The nanobody in this example covered a patch of β-strands and adjoining loops on a bacterial cupin domain-containing protein, a surface bearing both hydrophobic and charged side chains. All structures and binding outcomes were computed, not measured in the laboratory.

Target sequence: METNPTERKSNNSTPLRPEGERDLDAPMVTMDLFSLKTQIKEEESYKNSDRNAITIFKSEGMRIVLVALHEGAEMKTHKAPGMISVQVLEGHISFKTDQKTADRTTGQMLVLHAGIPHSVIAKTESVFLLTLSLKTESN

Starting nanobody sequence: QVQLVESGGGLVQPGRSLRLSCAASGYDFASNDMAWYRQAPGKQRELVASISIYGAPEYADSVKGRFTISRDNGKNTVYLQMNSLKPEDTAVYYCNVVDKGYWGQGTQVTVSS

Co-folded model of the target and the binder:
């Protein structure tokens, strides 16, 4: 969806854009996942790649990321530094570890403990919400 | 052996664009967040942008809206697209594996008329 630009500015005050202008770590952070799901698919990085991702929330103890994968896209085997939850907002992913494969569709989710190698393949175009829980340590 | 090789730097006029690349090898690229730092003469090295293993980017305030970080895990490469360059962006740009202490040799970016 394209709109005519009426003003350009030096400040980052665009209420419908997730980049730059969002407060990722305030006492309360709100987000509209359906709007973000639309936006993540419209960005050039999604058009020029098999995926896109947006950090929605980031603190020392928690990170929330929205991920979009084109059909057939694969996140090859990797490990996360904390516990993750994966909630499918759209589509169908196959989430694989050495011991189990879980197929998840819209509204379904899974949780995985830290450091377990896993891969993800999108069986159809998919959008999922990834929450990473990190241990917090003082330095 | 970890290697990070930056390329794409150069001399450009203000308002122009450059694209930096960092070819990585010798470690599990897909399981590590990646970053670009820069260091101007007489200044401390500062974070410019980072990108998570999921592909989610983060930016320093000074470059938001002008720079775009991306990664291609199939090519073990991280990119920095730098648009609307300003003289203040003049620095050596370094590729870094987050939290692992591995750095590239750097590529010089000079923005000058």
């Amino acid at each position: 969806m394209e709109t005519n630009p009426t003003e350009r500015k030096s400040n980052n005050s665009t209420p419908l854009r997730p980049e730059g202008e969002r407060d990722l770590d305030a006492p309360m952070v709100t987000m509209d996942l359906f709007s973000l799901k639309t936006q993540i698919k419209e960005e050039e990085s999604y058009k020029n790649s098999d995926r896109n991702a947006i950090t929605i929330f980031k603190s020392e103890g928690m990170r929330i990321v929205l991920v979009a994968l084109h059909e057939g896209a694969e996140m090859k085997t990797h490990k996360a530094p904390g516990m993750i939850s994966v909630q499918v907002l759209e589509g169908h992913i196959s989430f694989k570890t050495d011991q189990k494969t879980a197929d998840r569709t819209t509204g379904q989710m899974l949780v995985l403990h830290a450091g377990i190698p896993h891969s993800v393949i999108a069986k159809t175009e998919s959008v999922f919400l990834l929450t990473l829980s990190l241990k917090t340590e003082s330095n | 052996q970890v290697q990070l090789v930056e390329s794409g730097g150069g001399l450009v006029q203000p308002g122009r664009s450059l694209r930096l690349s960092c070819a990585a090898s010798g470690y599990d690229f897909a399981s590590n967040d990646m970053a670009w730092y820069r260091q101007a003469p007489g200044k401390q090295r500062e974070l410019v942008a980072s990108i998570s293993i999921y592909g989610a980017p983060e930016y320093a305030d000074s470059v938001k809206g002008r720079f775009t970080i991306s990664r291609d895990n199939g090519k073990n490469t991280v990119y920095l697209q730098m648009n609307s360059l300003k003289p203040e962006d003049t620095a050596v740009y370094y590729c870094n594996v987050v939290d692992k202490g591995y750095w590239g040799q750097g590529t010089q970016v000079t923005v000058s008329s």

Residues are numbered sequentially along each chain, not by an antibody scheme. In the starting model, the binder engaged the target through two complementarity-determining regions, using Ser31 and Asp33 in CDR1 and Tyr54, Ala56 and Glu58 in CDR2. Each variant carried one edit to the binder and was compared with the reference, the best design up to that point.

## Variant 1: Ser31Asp

The predicted affinity of the Ser31Asp variant came out behind that of the reference. The serine had hydrogen-bonded to the backbone of target Lys79. No reliable pose emerged for the variant, but aspartate lacks serine's hydroxyl donor and may have been unable to keep that bond.

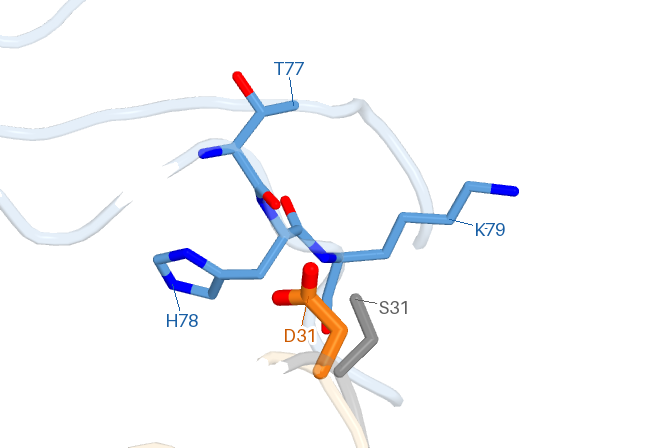
Ser31Asp is overlaid on the reference pose, with the old side chain gray, the new one orange, and target Thr77, His78 and Lys79 blue. These views use one predicted model apiece and draw its polar contacts as dashes; a bond that most other predictions lack is treated as absent in the text.

## Variant 2: Asp33Glu

After Asp33Glu, modelled binding remained comparable. The aspartate had formed a salt bridge with target Arg63, whereas the longer glutamate paired with target Lys58 in a shifted pose. One ion pair apparently compensated for the other, and Asp33 was retained.

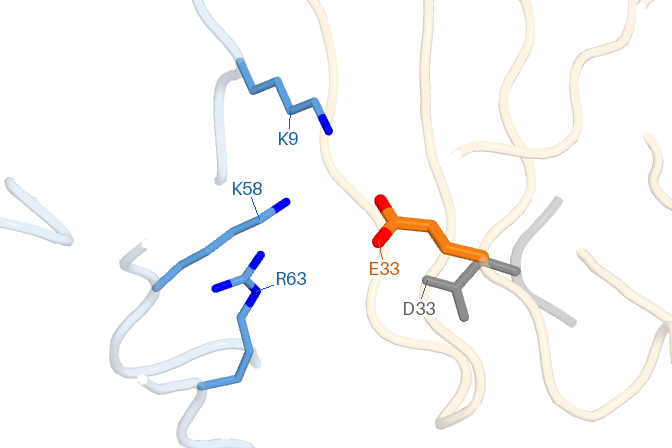
Asp33Glu is shown with target Lys9, Lys58 and Arg63.

## Variant 3: Glu58Tyr

The Glu58Tyr variant was predicted to bind far less strongly than the reference. The glutamate had rested against target Lys58 and formed a salt bridge with it. The variant could not be placed with confidence, plausibly because neutral tyrosine offered the lysine no countercharge.

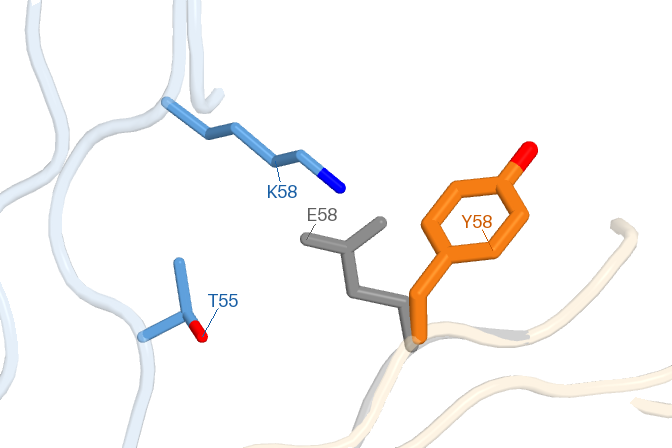
Glu58Tyr is overlaid on the reference pose beside target Thr55 and Lys58.

## Variant 4: Ala30Asn

Relative to the reference, Ala30Asn strengthened the computed association. This CDR1 alanine had only grazed target Thr77 and His78. The pose shifted, and the asparagine hydrogen-bonded to the backbone of Thr77, suggesting that an amide suited the loop's polar main chain better than a methyl group did. The edit was carried forward.

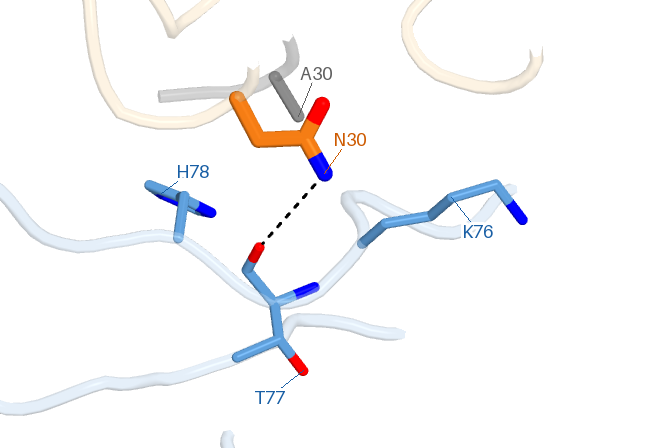
Ala30Asn is shown with target Lys76, Thr77 and His78.

## Variant 5: Ala56Tyr

With Ala56Tyr, predicted affinity fell far behind that of the reference. The alanine had nestled against target strand residues Ala53, Ile54 and Thr55. That close approach probably left no room for an aromatic ring, although the variant gave no dependable pose to confirm this.

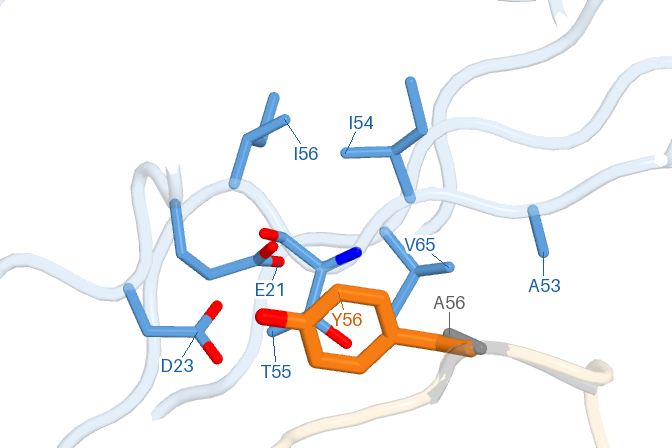
Ala56Tyr is overlaid on the reference pose near target Ala53, Ile54 and Thr55.

## Variant 6: Gly55Tyr

Modelled binding improved after Gly55Tyr. The CDR2 glycine had scarcely reached target Ala53, while the tyrosine lay against target Arg51 in an adjusted pose. An aromatic face can interact favorably with arginine's flat, positively charged guanidinium group, which may explain the gain. Binder Asn30 also gained packing against target His78. The reference became Ala30Asn+Gly55Tyr.

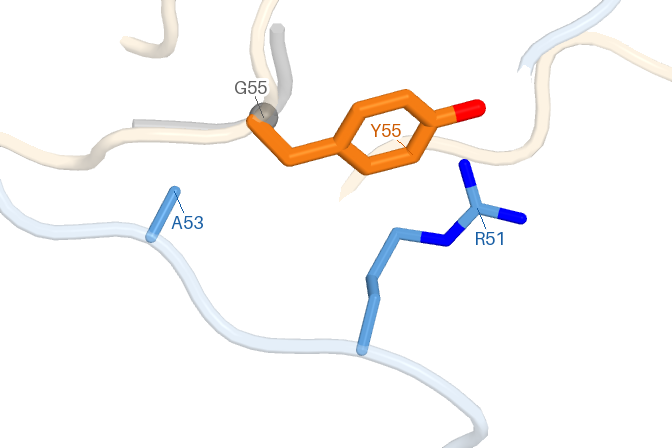
Gly55Tyr is shown with target Arg51 and Ala53.

## Variant 7: Tyr59His

The Tyr59His variant was expected to bind about as strongly as the reference. The CDR2 tyrosine had brushed target Ser13, Thr14 and Pro15, and histidine made similarly marginal contact with target Asn11. The pose moved, separating binder Ala56 from target Thr55 at no evident cost. The edit was not kept.

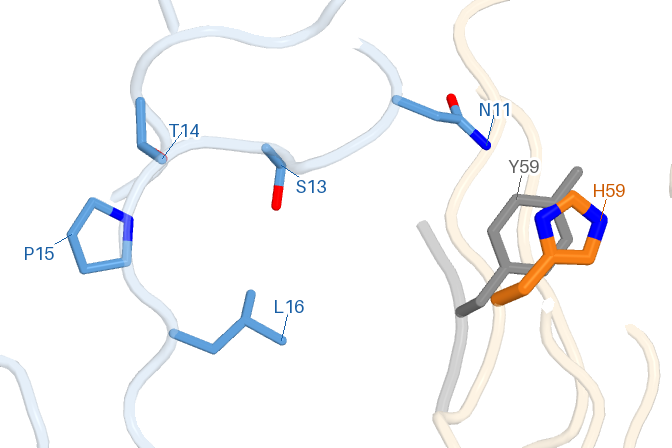
Tyr59His is shown with target Asn11, Ser13, Thr14 and Pro15.

## Variant 8: Glu58Leu

Glu58Leu greatly weakened the predicted association. In this reference, the glutamate contacted target Leu16 while maintaining its salt bridge to target Lys58. The variant yielded no trustworthy pose. With both an aromatic and an aliphatic replacement faring badly, loss of the negative charge was the likely common cause.

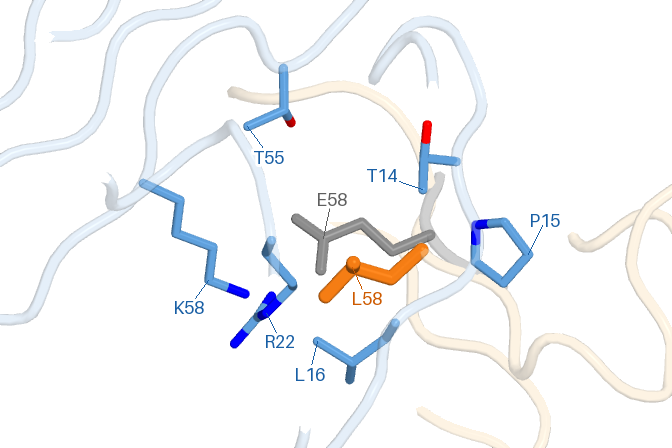
Glu58Leu is overlaid on the reference pose near target Leu16 and Lys58.

## Variant 9: Tyr59Asp

The computed affinity of the Tyr59Asp variant came out about even with that of the reference. Tyrosine's faint contacts gave way to no persistent contact, and the pose shifted, again parting binder Ala56 from target Thr55. These interactions seemed to contribute little, and the reference stood.

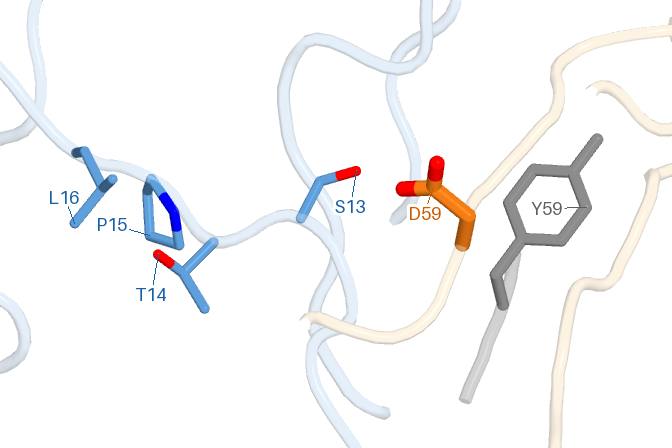
Tyr59Asp is shown with target Ser13 through Leu16.

## Variant 10: Tyr59Arg

Predicted binding remained comparable after Tyr59Arg. Where tyrosine had skimmed the target, arginine found no stable partner. In the altered pose, binder Asp28 gained a salt bridge with target Lys79, while binder Ala56 lost its packing against target Thr55. The exchange brought no clear benefit, and the edit was set aside.

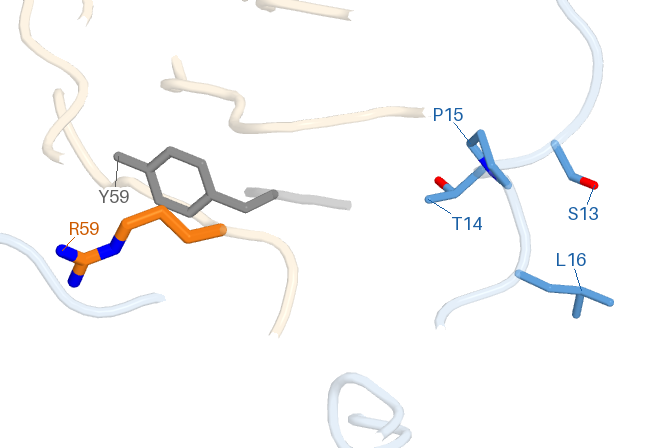
Tyr59Arg is shown with target Ser13 through Leu16.

## Variant 11: Ser31Gly

The Ser31Gly variant was predicted to bind much less strongly than the reference. The serine had both packed against target Lys79 and hydrogen-bonded to its backbone, and without it the pose was uncertain. Glycine may have loosened the loop, but the aspartate and glycine results together pointed to a need for the hydroxyl.

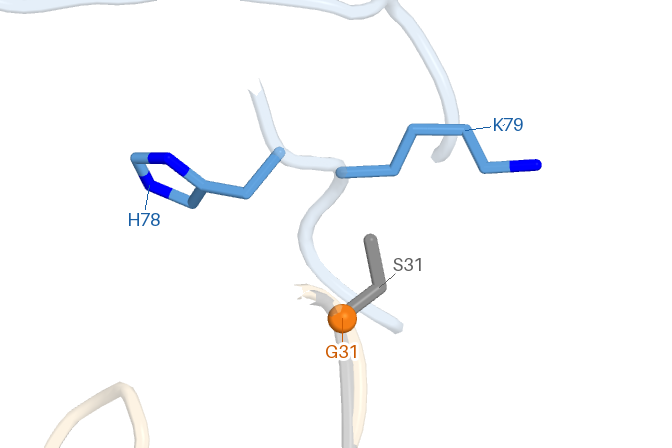
Ser31Gly is overlaid on the reference pose beside target His78 and Lys79.

## Variant 12: Tyr55Leu

Relative to the reference, Tyr55Leu sharply weakened the modelled association. The edit removed the ring that had lain against target Arg51, and no convincing pose remained. Leucine is hydrophobic but not flat, so it was probably a poor partner for the guanidinium group.

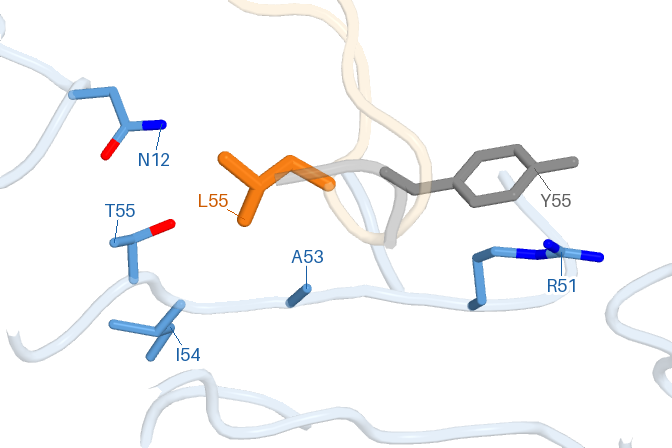
Tyr55Leu is shown with target Arg51, Ala53, Ile54 and Thr55.

## Variant 13: Tyr55Ile

The predicted affinity of the Tyr55Ile variant came out far behind that of the reference. Like leucine, isoleucine left the binder's placement unresolved. This supported the inference that the contact with target Arg51 depended on tyrosine's ring, or perhaps its hydroxyl, more than on hydrophobic bulk.

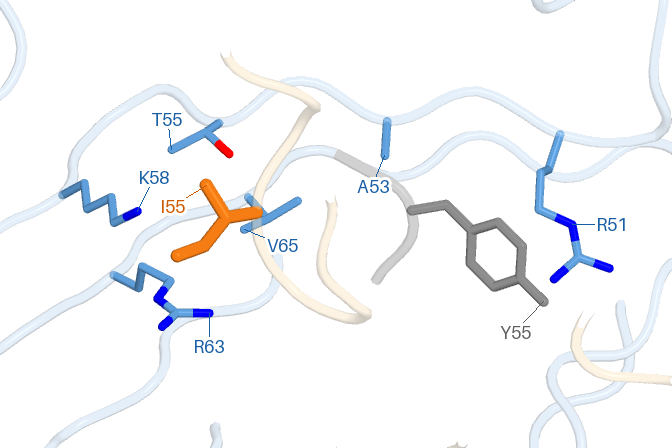
Tyr55Ile is overlaid on the reference pose near target Arg51, Ala53 and Thr55.

## Variant 14: Ser50Trp

Computed binding deteriorated severely after Ser50Trp. This CDR2 serine had made no lasting contact with the target, and the variant had no reliable pose, so contacts did not explain the result. The large indole may have crowded neighboring residues.

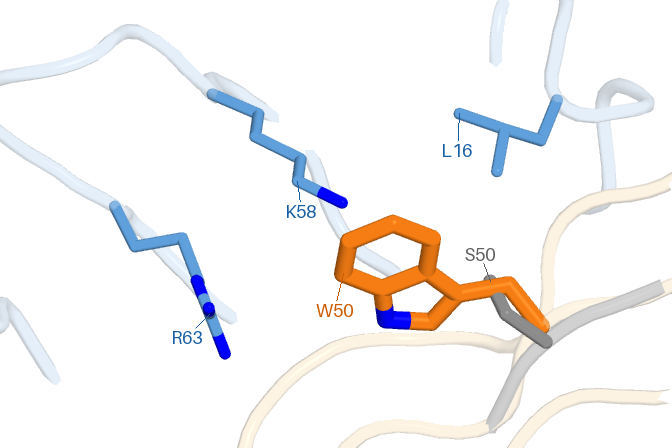
Ser50Trp is overlaid on the reference pose with target Leu16, Lys58 and Arg63.

## Variant 15: Ser52Asp

The Ser52Asp variant was predicted to bind far more strongly than the reference. The CDR2 serine had hardly touched target Arg63, whereas aspartate formed a salt bridge with it. That arginine now paired with both Asp33 and Asp52 of the binder, a likely source of the gain because a guanidinium group can engage two carboxylates. The pose shifted and binder Ala56 lost contact with target Thr55. The edit joined the reference.

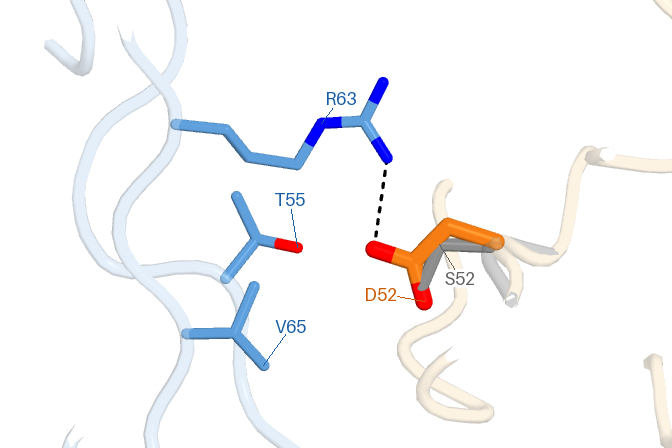
Ser52Asp is shown with target Thr55, Arg63 and Val65.

## Variant 16: Tyr54Val

Tyr54Val greatly weakened the computed association. In a shifted pose, valine still touched the same target residues as tyrosine had, Val65, Met75 and Leu130, so the contact partners alone did not account for the loss. The smaller side chain presumably filled this hydrophobic patch less completely.

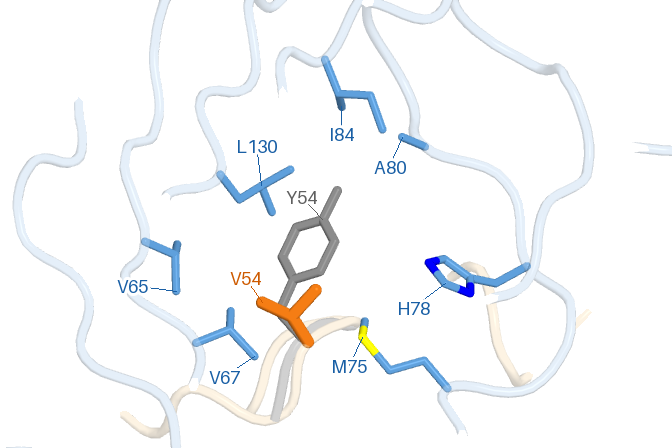
Tyr54Val is shown with target Val65, Met75, Leu130 and their neighbors.

## Variant 17: Tyr59Arg

When Tyr59Arg was made in the reference containing Asp52, predicted affinity came out about even. Here tyrosine had no consistent contact, while arginine packed against target Ser13 and Thr14 and hydrogen-bonded to the Ser13 backbone. These added contacts brought no clear gain, perhaps because this segment near the target's N-terminus was flexible. Tyr59 was retained.

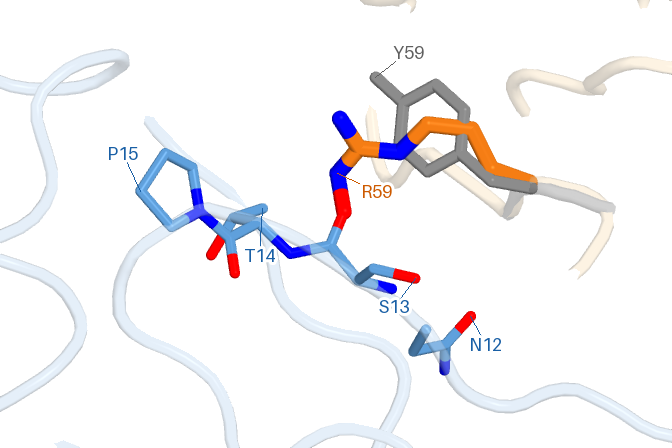
Tyr59Arg is shown with target Asn12 through Pro15.

## The final design

The best design was Ala30Asn+Ser52Asp+Gly55Tyr. Its interface was modelled with confidence, and its predicted binding was far better than that of the starting nanobody.

Final sequence: QVQLVESGGGLVQPGRSLRLSCAASGYDFNSNDMAWYRQAPGKQRELVASIDIYYAPEYADSVKGRFTISRDNGKNTVYLQMNSLKPEDTAVYYCNVVDKGYWGQGTQVTVSS

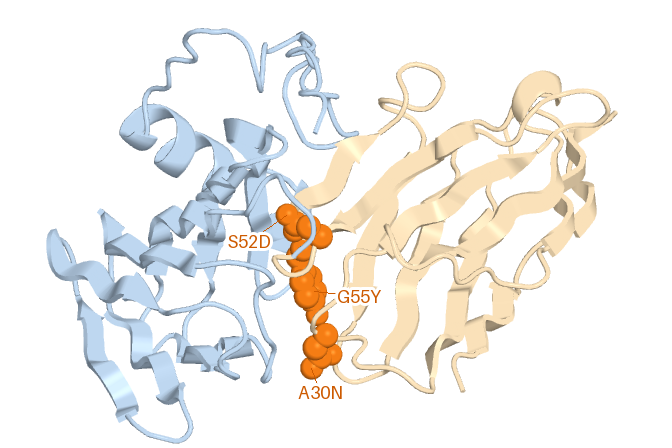
The final complex is shown with the target pale blue, the binder pale orange, and the side chains changed by Ala30Asn+Ser52Asp+Gly55Tyr as orange spheres.

The predictions favored acidic binder residues opposite the target's basic strand residues, with Asp33 and Asp52 at target Arg63 and Glu58 at target Lys58. They also favored two aromatic side chains on the binder: Tyr54 over the target's Val65, Met75 and Leu130 patch, and Tyr55 against target Arg51. Small, neutral polar residues suited the target loop, where binder Asn30 and Ser31 hydrogen-bonded to the backbone of target Thr77 and Lys79, respectively. Binder Ala56 lay against target Ala53, and binder Pro57, which was never varied, against target Arg17.

Binder position 59 tolerated every replacement tried but rewarded none, and position 33 accepted either acid. The predictions argued against adding bulky aromatics at 50 or 56, removing the charge at 58, replacing the serine at 31, or exchanging the rings at 54 and 55 for aliphatic side chains.